Researcher: The target is a helix-turn-helix domain-containing protein from Flammeovirga, possibly just one domain of it, and the binder is a 91-residue minibinder.

Target sequence: MLNNNLQKIEVIINGTKMIIEDQEKIQSITDIILSDTISEKASVLITSQQAADLLGMSRPTLVKLSDNGKIPFTKNGNRRMYYEKDIRAYQLKREQGAKNIGSLVDLSEDLNLEL

Starting binder: SQADLFIAIAKKKGKKNIKLVEKIAKFLDNNMDNIFEYVDDIIDELIDKYKGSKKMVKFLKKLRKKLIKFLDKKKKKFMKVLFKLLFGDDQ

The two are predicted to dock like this:
Amino acid sequence: MLNNNLQKIEVIINGTKMIIEDQEKIQSITDIILSDTISEKASVLITSQQAADLLGMSRPTLVKLSDNGKIPFTKNGNRRMYYEKDIRAYQLKREQGAKNIGSLVDLSEDLNLEL
Amino acid sequence: SQADLFIAIAKKKGKKNIKLVEKIAKFLDNNMDNIFEYVDDIIDELIDKYKGSKKMVKFLKKLRKKLIKFLDKKKKKFMKVLFKLLFGDDQ
């Protein structure tokens, strides 16, 4: 039988591990990964100005967030350098904050509380 | 987690409102801190943007104080409702 020719890929999506053994699915996932520049971009180190531009804030504000421990960074000499993935993680956390205000309003209305 | 404790109490007491208890308890545990942090971050950004105006900076610091007080008040109201669901007239 040809089961010995099957390849297995372990994929983690939102913290859930999946094992995929279907060759057509493996090829499709492989093609997405190989063509997905987002993964390569997420590993790129960028400057504080580039990070600030991505977040839509001034560089001094970004540096203040970093120095307060809110955004991870590394130093290359005297320069703060950032992984783009960490900037995206902060952006998502920020977007979740805005969404959570909406959820606060929704919960208050569900409980028939005055704002 | 505090939420897990409150859910366990509701289950042990046979409360029929367990879903609502879970919703409120998890929101208090997980979402409220994120909202407080979001408000602080936004106000800090605005203070930095308008740092050339002492009057604007003073206003923004006052606004932060009011917003934090509002959020604390809402958190207390959610906690009050949660206590009512857990320990209220379902005896």

Where is the site?

Modeller: It is mostly helical. One end of the target's site offers the hydrophobic I101, L104, L107, L111 and L113, and the other is more polar, with S58, T61, K70, Y90, K93 and R94. The binder meets it with helices 2 and 3. All the structures here are computed, and each outcome comes from comparing predicted interfaces, with nothing measured.

Researcher: The starting binder is the current lead, and edits always refer to binder residues. Does F27K+N34T improve predicted binding?

Modeller: No, it declines sharply, and the mutant has no reliable pose. In the lead, F27 rests against target S103, L104 and L107, while N34 hydrogen-bonds to N100 and the backbone of G97. Lysine brings charge to a greasy surface and threonine has less reach, so either could be responsible.

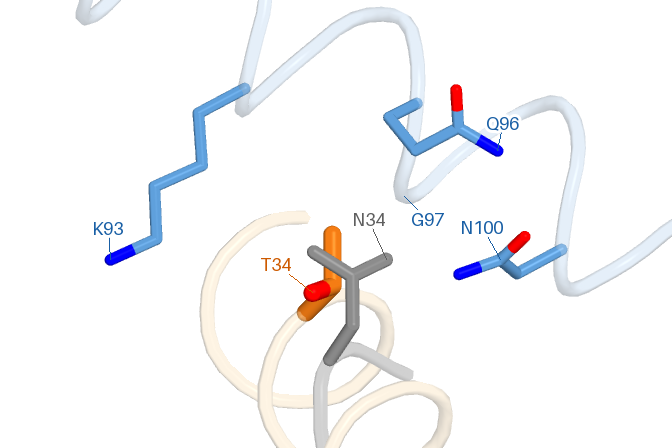
N34T near target K93, Q96, G97 and N100, with the old side chain gray, the new one orange and target residues blue. Dashes in these pictures mark polar contacts in a single prediction; a bond that most other predictions lack is treated as absent in the text.

Researcher: How does D48E+F78Q stack up against the current lead?

Modeller: Far behind in predicted binding, with no dependable placement. Binder D48 hydrogen-bonds to target S58 and T61, and F78 nestles among L104, L107, S108, L111 and L113. A polar glutamine probably suits those leucines poorly, though the longer glutamate may also upset the hydrogen bonds.

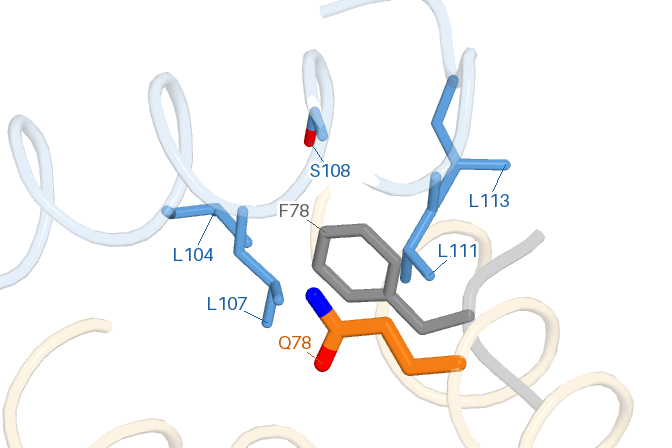
F78Q with target L104, L107, S108, L111 and L113.

Researcher: Is Y38E+K74I predicted to strengthen or weaken binding?

Modeller: To weaken it greatly, leaving the pose uncertain. Binder Y38 lies along target R94, G97, A98 and I101, where glutamate would be a poor substitute for a flat ring. Binder K74 touches L104 and hydrogen-bonds to S108 and the E114 backbone, bonds an isoleucine side chain cannot make.

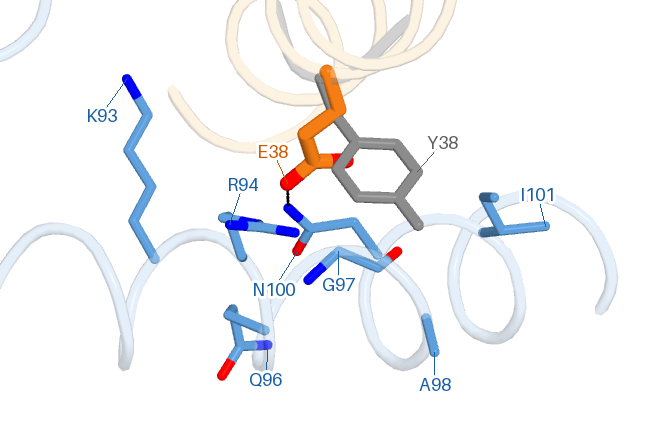
Y38E with target R94, G97, A98, I101 and their neighbours.

Researcher: Does M32A+V81Q improve on the lead?

Modeller: No, predicted binding falls steeply and no convincing complex forms. Binder M32 contacts target L104, and V81 contacts L111. Shrinking one and making the other polar plausibly costs the leucines some hydrophobic cover.

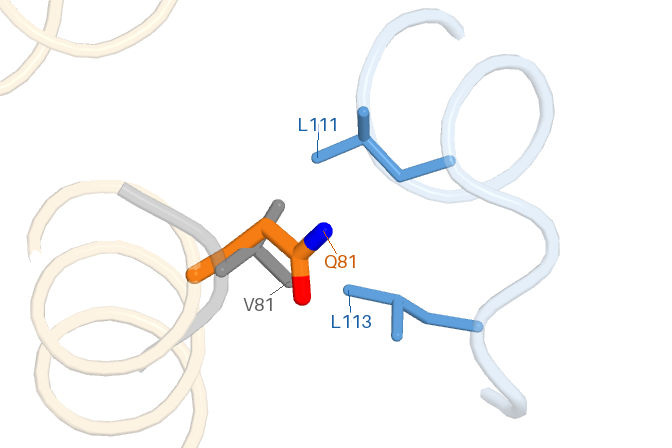
V81Q laid onto the lead's pose, beside target L111 and L113.

Researcher: How does D48K+F78V+V81F compare?

Modeller: It is predicted to trail badly, again without a trustworthy pose. Binder position 48 reverses its charge beside target S58 and T61, while the large and small side chains facing L111 trade places. That swap keeps the overall bulk but may put it in the wrong spot. Its effect can't be separated from the lysine's.

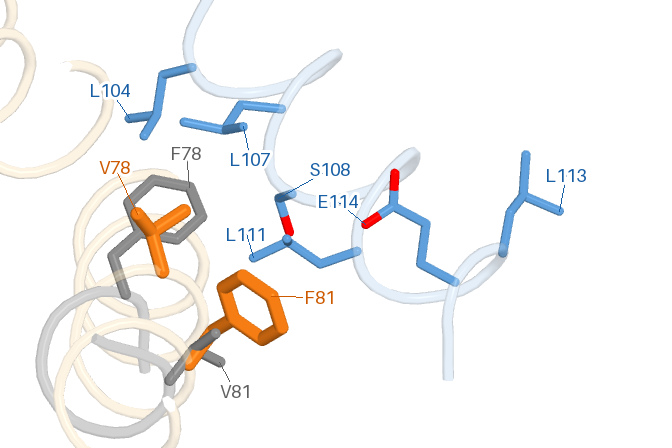
F78V+V81F with target L104, L107, L111, L113 and nearby residues.

Researcher: Would M32R+K74F strengthen or weaken binding?

Modeller: It is predicted to weaken it. Binder F74 lies against target L104, S108, E114 and L115, but gives up the lysine's hydrogen bonds. R32 has no lasting contact, and both it and binder I35 let go of L104. A ring can fit at 74, but here it seems not to repay those losses.

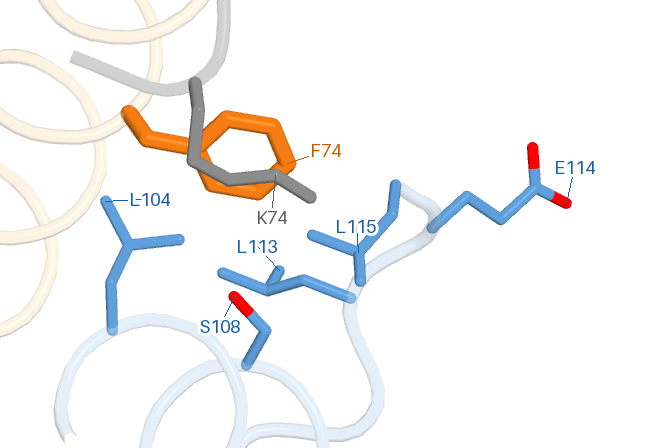
K74F with target L104, S108, L113, E114 and L115.

Researcher: Is binding any better with F27L+N31D+F78V?

Modeller: No, the prediction is worse. Binder L27 keeps only target L104, and V78 only L107 and L111. D31 still touches N100 but loses the hydrogen bond. Binder I24 picks up L107 and E45 picks up M57, apparently too little to make up for the smaller side chains and the missing bond.

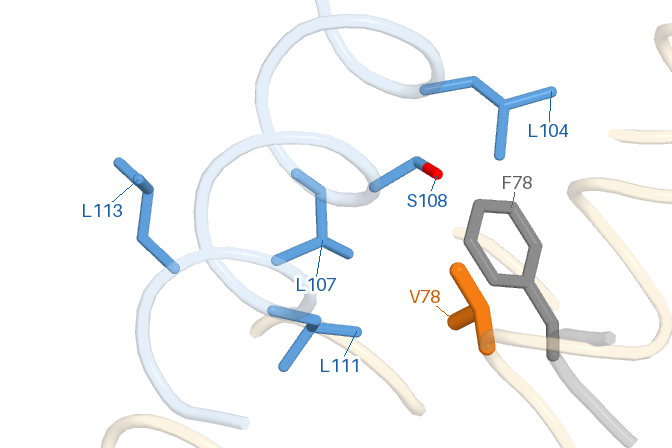
F78V with target L104, L107, S108, L111 and L113.

Researcher: Where does N34S+E37R+D41R stand against the lead?

Modeller: Far behind in the prediction, with no settled pose. Binder E37 forms a salt bridge with target K93, while D41 forms one with K70 and hydrogen-bonds to Y90. Arginines would face those lysines with like charge, a likely penalty. Serine may also be too short for N34's bonds to G97 and N100.

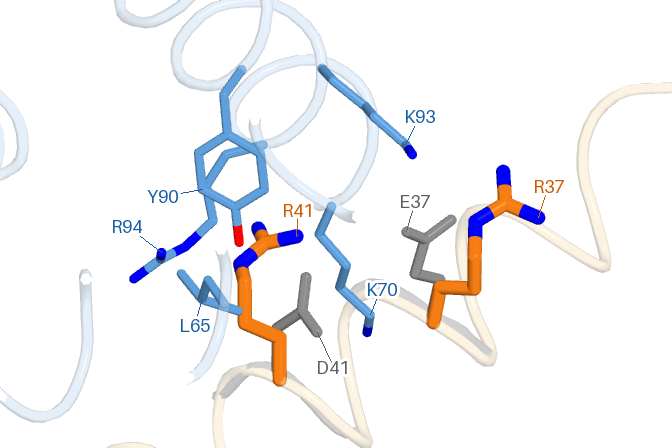
D41R+E37R laid onto the lead's pose, near target K70, Y90, K93 and R94.

Researcher: Is K74W+F78L expected to strengthen or weaken binding?

Modeller: To strengthen it, so this mutant becomes the current lead. Binder W74 spreads across target L104, L107 and L113 and retains a hydrogen bond to S108, as tryptophan offers both a broad ring and an NH donor. L78 touches only L107, and binder M32 leaves L104. The larger residue at 74 may take over space vacated at 78, but the gain belongs to the pair.

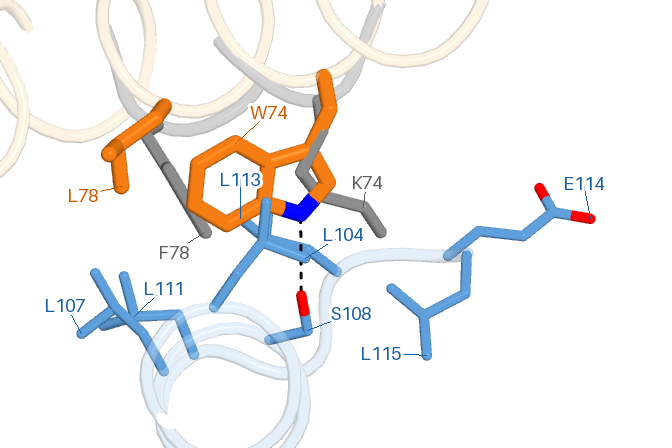
K74W+F78L with target L104, L107, S108, L113 and their neighbours.

Researcher: Does adding N31M+E37D improve on that new lead?

Modeller: No, predicted binding declines. Binder D37 keeps the salt bridge to target K93, but M31 touches N100 without hydrogen-bonding to it. Further along, binder L20 and I24 lose L111, and K23 loses its salt bridge to D110. W74 gains contact with S108 and L115, seemingly not enough to offset that loosening.

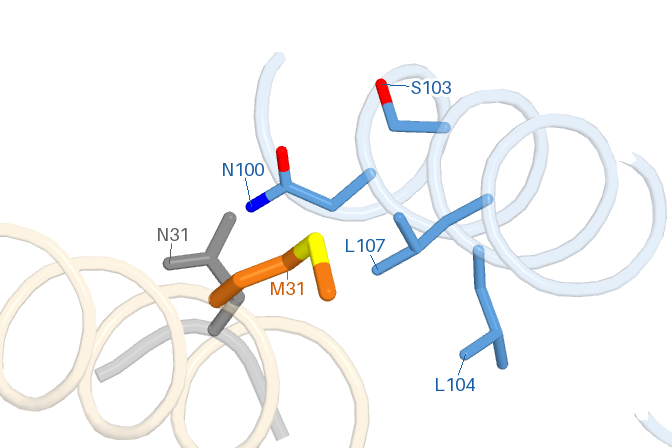
N31M with target N100, S103, L104 and L107.

Researcher: How does Y38S+D41Y+D48M fare?

Modeller: Far behind the lead in modelled binding. Binder S38 only grazes target G97, abandoning the surface the ring covered. Y41 meets Y90 and hydrogen-bonds to K93, but the K70 salt bridge is gone. M48 trades its hydrogen bond to T61 for contact with K64, L65 and N68, and binder E45 also leaves T61. The new contacts appear to be poor replacements.

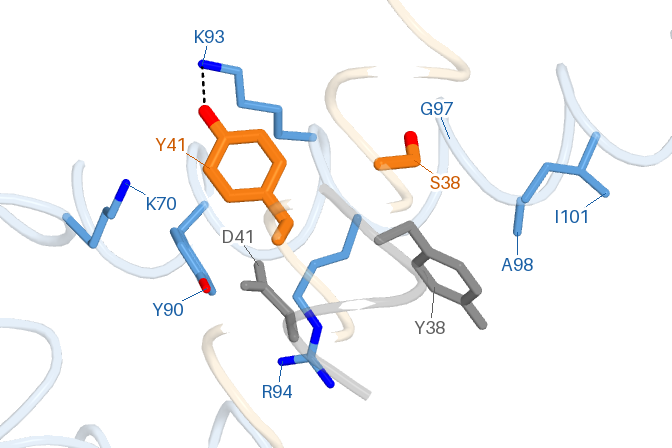
D41Y+Y38S with target K70, Y90, K93, G97 and nearby residues.

Researcher: Which way does I35Y+E37Q move the prediction?

Modeller: Toward much weaker binding, with no reliable placement. Binder I35 fits against target N100, I101 and L104, where tyrosine may be too bulky. Glutamine at 37 also removes the charge that pairs with K93.

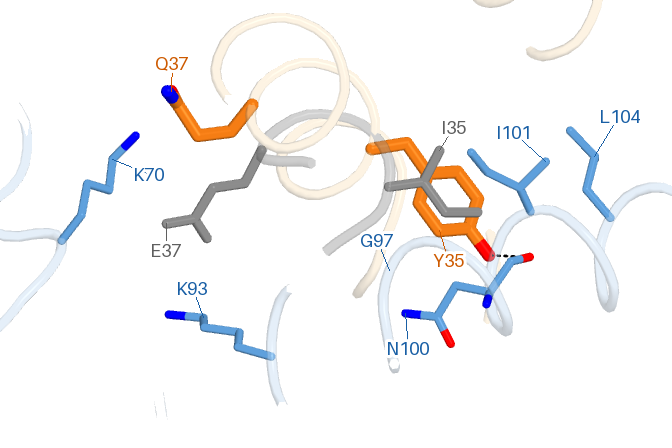
I35Y+E37Q with target K93, N100, I101, L104 and their neighbours.

Researcher: Does N30A+K75R give better binding?

Modeller: No, it is predicted to be on a par, and the lead stays. Neither binder position holds a lasting contact with the target before or after, which probably explains the indifference.

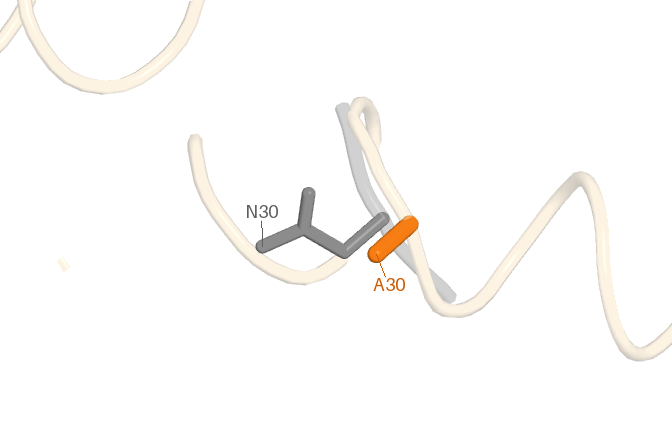
N30A, with no target residue close enough to be drawn.

Researcher: How does E37L+I42T+D48S measure up?

Modeller: It is predicted to fall far short, and its pose is unresolved. Leucine cannot keep binder E37's salt bridge to target K93, and serine may not reproduce D48's hydrogen bond and contact with T61. Binder I42 only brushes R94, though threonine there could affect the binder's own helix.

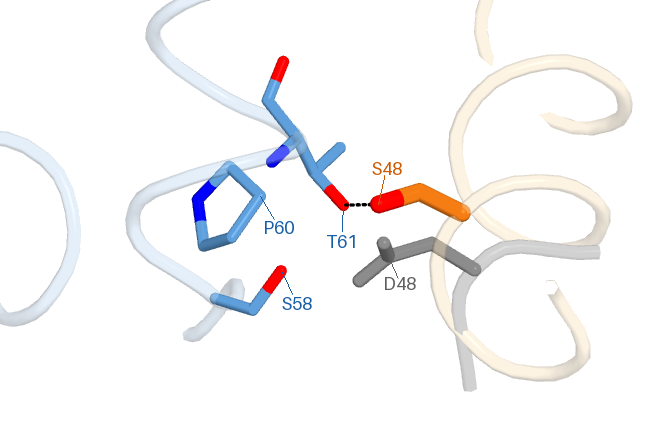
D48S with target S58, P60 and T61.

Researcher: Should N31R+E37A strengthen or weaken binding?

Modeller: Weaken it, by the prediction. Binder R31 stays against target N100 without the hydrogen bond, A37 loses K93 entirely, and W74 exchanges L107 for L115. Aspartate, methionine and arginine at 31 all lack that bond, which suggests asparagine suits the spot, although none appears as a lone edit.

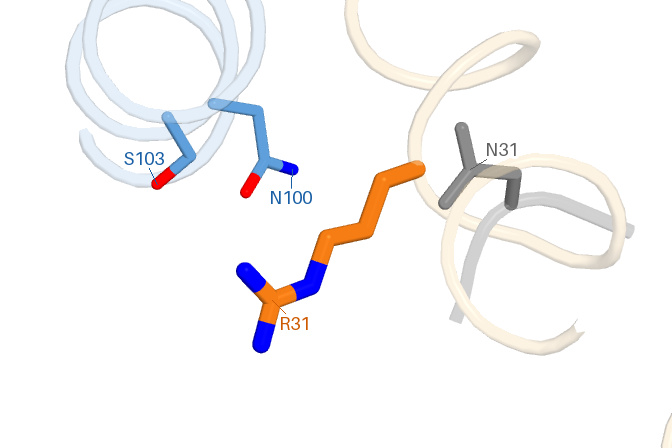
N31R with target N100 and S103.

Researcher: Is L20I+E37K an improvement?

Modeller: No, predicted binding drops heavily. Binder K37 puts a positive charge close to target K93, probably turning attraction into repulsion. I20, branched nearer the backbone, hardly reaches the L111 that leucine rested on. Binder D48 gains contact with K64, to little apparent benefit.

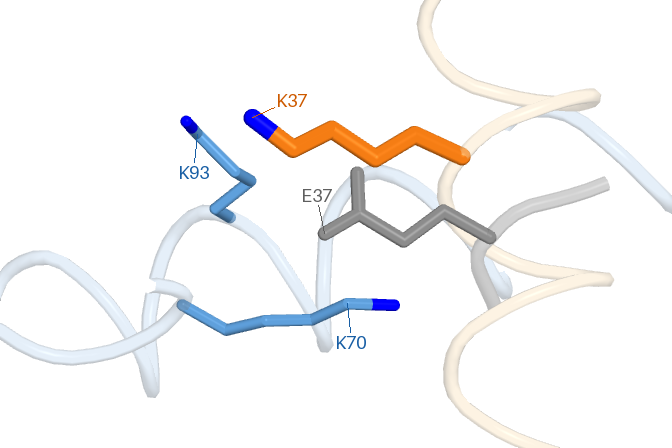
E37K with target K70 and K93.

Researcher: How does E37D+D44T+F87Y stack up?

Modeller: Far ahead in predicted binding, and it becomes the current lead. Binder D37 now forms salt bridges with both target K70 and K93. T44 settles against K64 and L65, where aspartate had no lasting contact. Binder D40 gains a salt bridge to K70, and D41 nestles against L65 and K70, while Y87 makes no steady contact. The polar end seems to fit more closely, but E37D can't take sole credit, since it also appears in the poorer mutant with N31M.

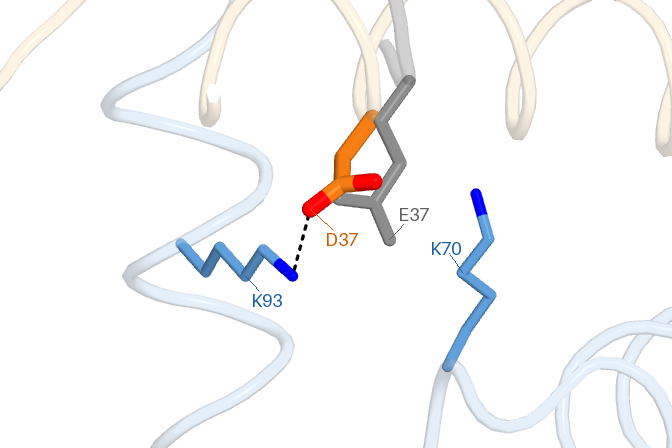
E37D with target K70 and K93.

Researcher: Is K23E+E45K predicted to strengthen or weaken that lead's binding?

Modeller: To weaken it severely, with no credible pose. Binder K23 pairs with target D110 and leans on L107, while E45 pairs with R94 and touches T61. The binder's net charge is unchanged, yet each salt bridge would become a meeting of like charges, so placement is probably what matters.

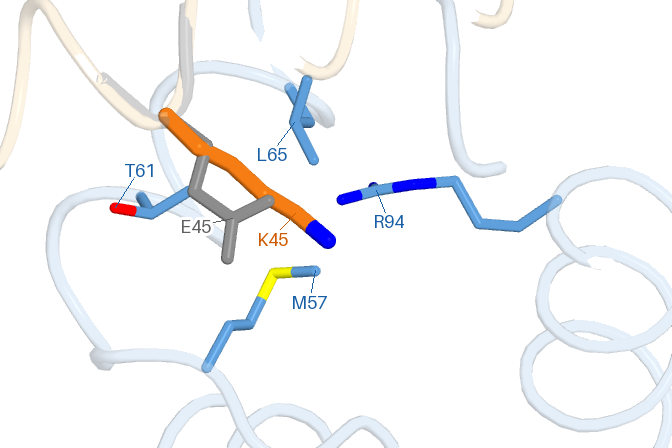
E45K laid onto the lead's pose, near target M57, T61, L65 and R94.

Researcher: Does F27N+D37Q improve binding?

Modeller: No, the prediction is much worse. Binder N27 keeps target L107 but loses S103 and L104. Q37 has just a hydrogen bond to K70 in place of the salt bridges. Binder I24, M32 and W74 gain contact with L107, L104 and S108 respectively, apparently without replacing the ring and the charge.

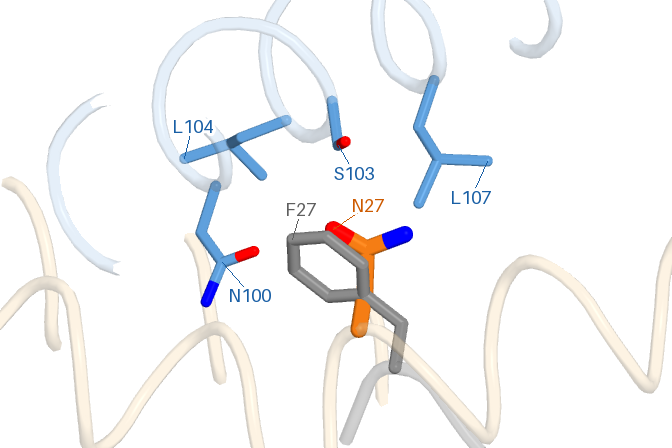
F27N with target N100, S103, L104 and L107.

Researcher: Which design is best overall?

Modeller: The one carrying K74W+F78L and E37D+D44T+F87Y. It is predicted to bind far better than the start, with a confidently modelled interface.

Final binder: SQADLFIAIAKKKGKKNIKLVEKIAKFLDNNMDNIFDYVDDIITELIDKYKGSKKMVKFLKKLRKKLIKFLDKWKKKLMKVLFKLLYGDDQ

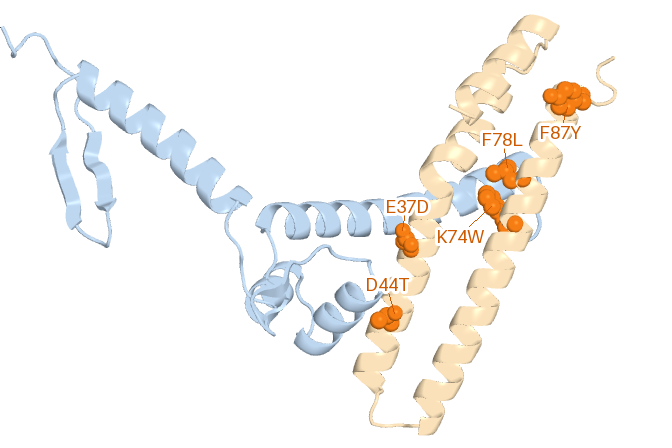
The final complex, with the target pale blue, the binder pale orange and side chains that differ from the start as orange spheres.

Researcher: So what does this target want from a binder?

Modeller: At the leucine-rich end, the predictions favor hydrophobic side chains of matching shape: binder F27 over target L104 and L107, L20, I24 and V81 against L111, and W74 paired with L78, the tryptophan also hydrogen-bonding to S108. In the middle they favor compact I35 and aromatic Y38 against target I101, with N31 and N34 hydrogen-bonding to N100.

Around target K70 and K93 they favor acids at binder 37, 40 and 41, alongside a small T44 against K64 and L65. Binder E45 pairs with R94, D48 hydrogen-bonds to S58 and T61, and at the far end K23 pairs with D110.

They disfavor reversing those charges, neutralizing binder 37, shrinking the rings at 27 and 38, and putting polar side chains at 27, 78 or 81. Every mutant combines edits, so these preferences for single positions are inferences, and real binding is unknown.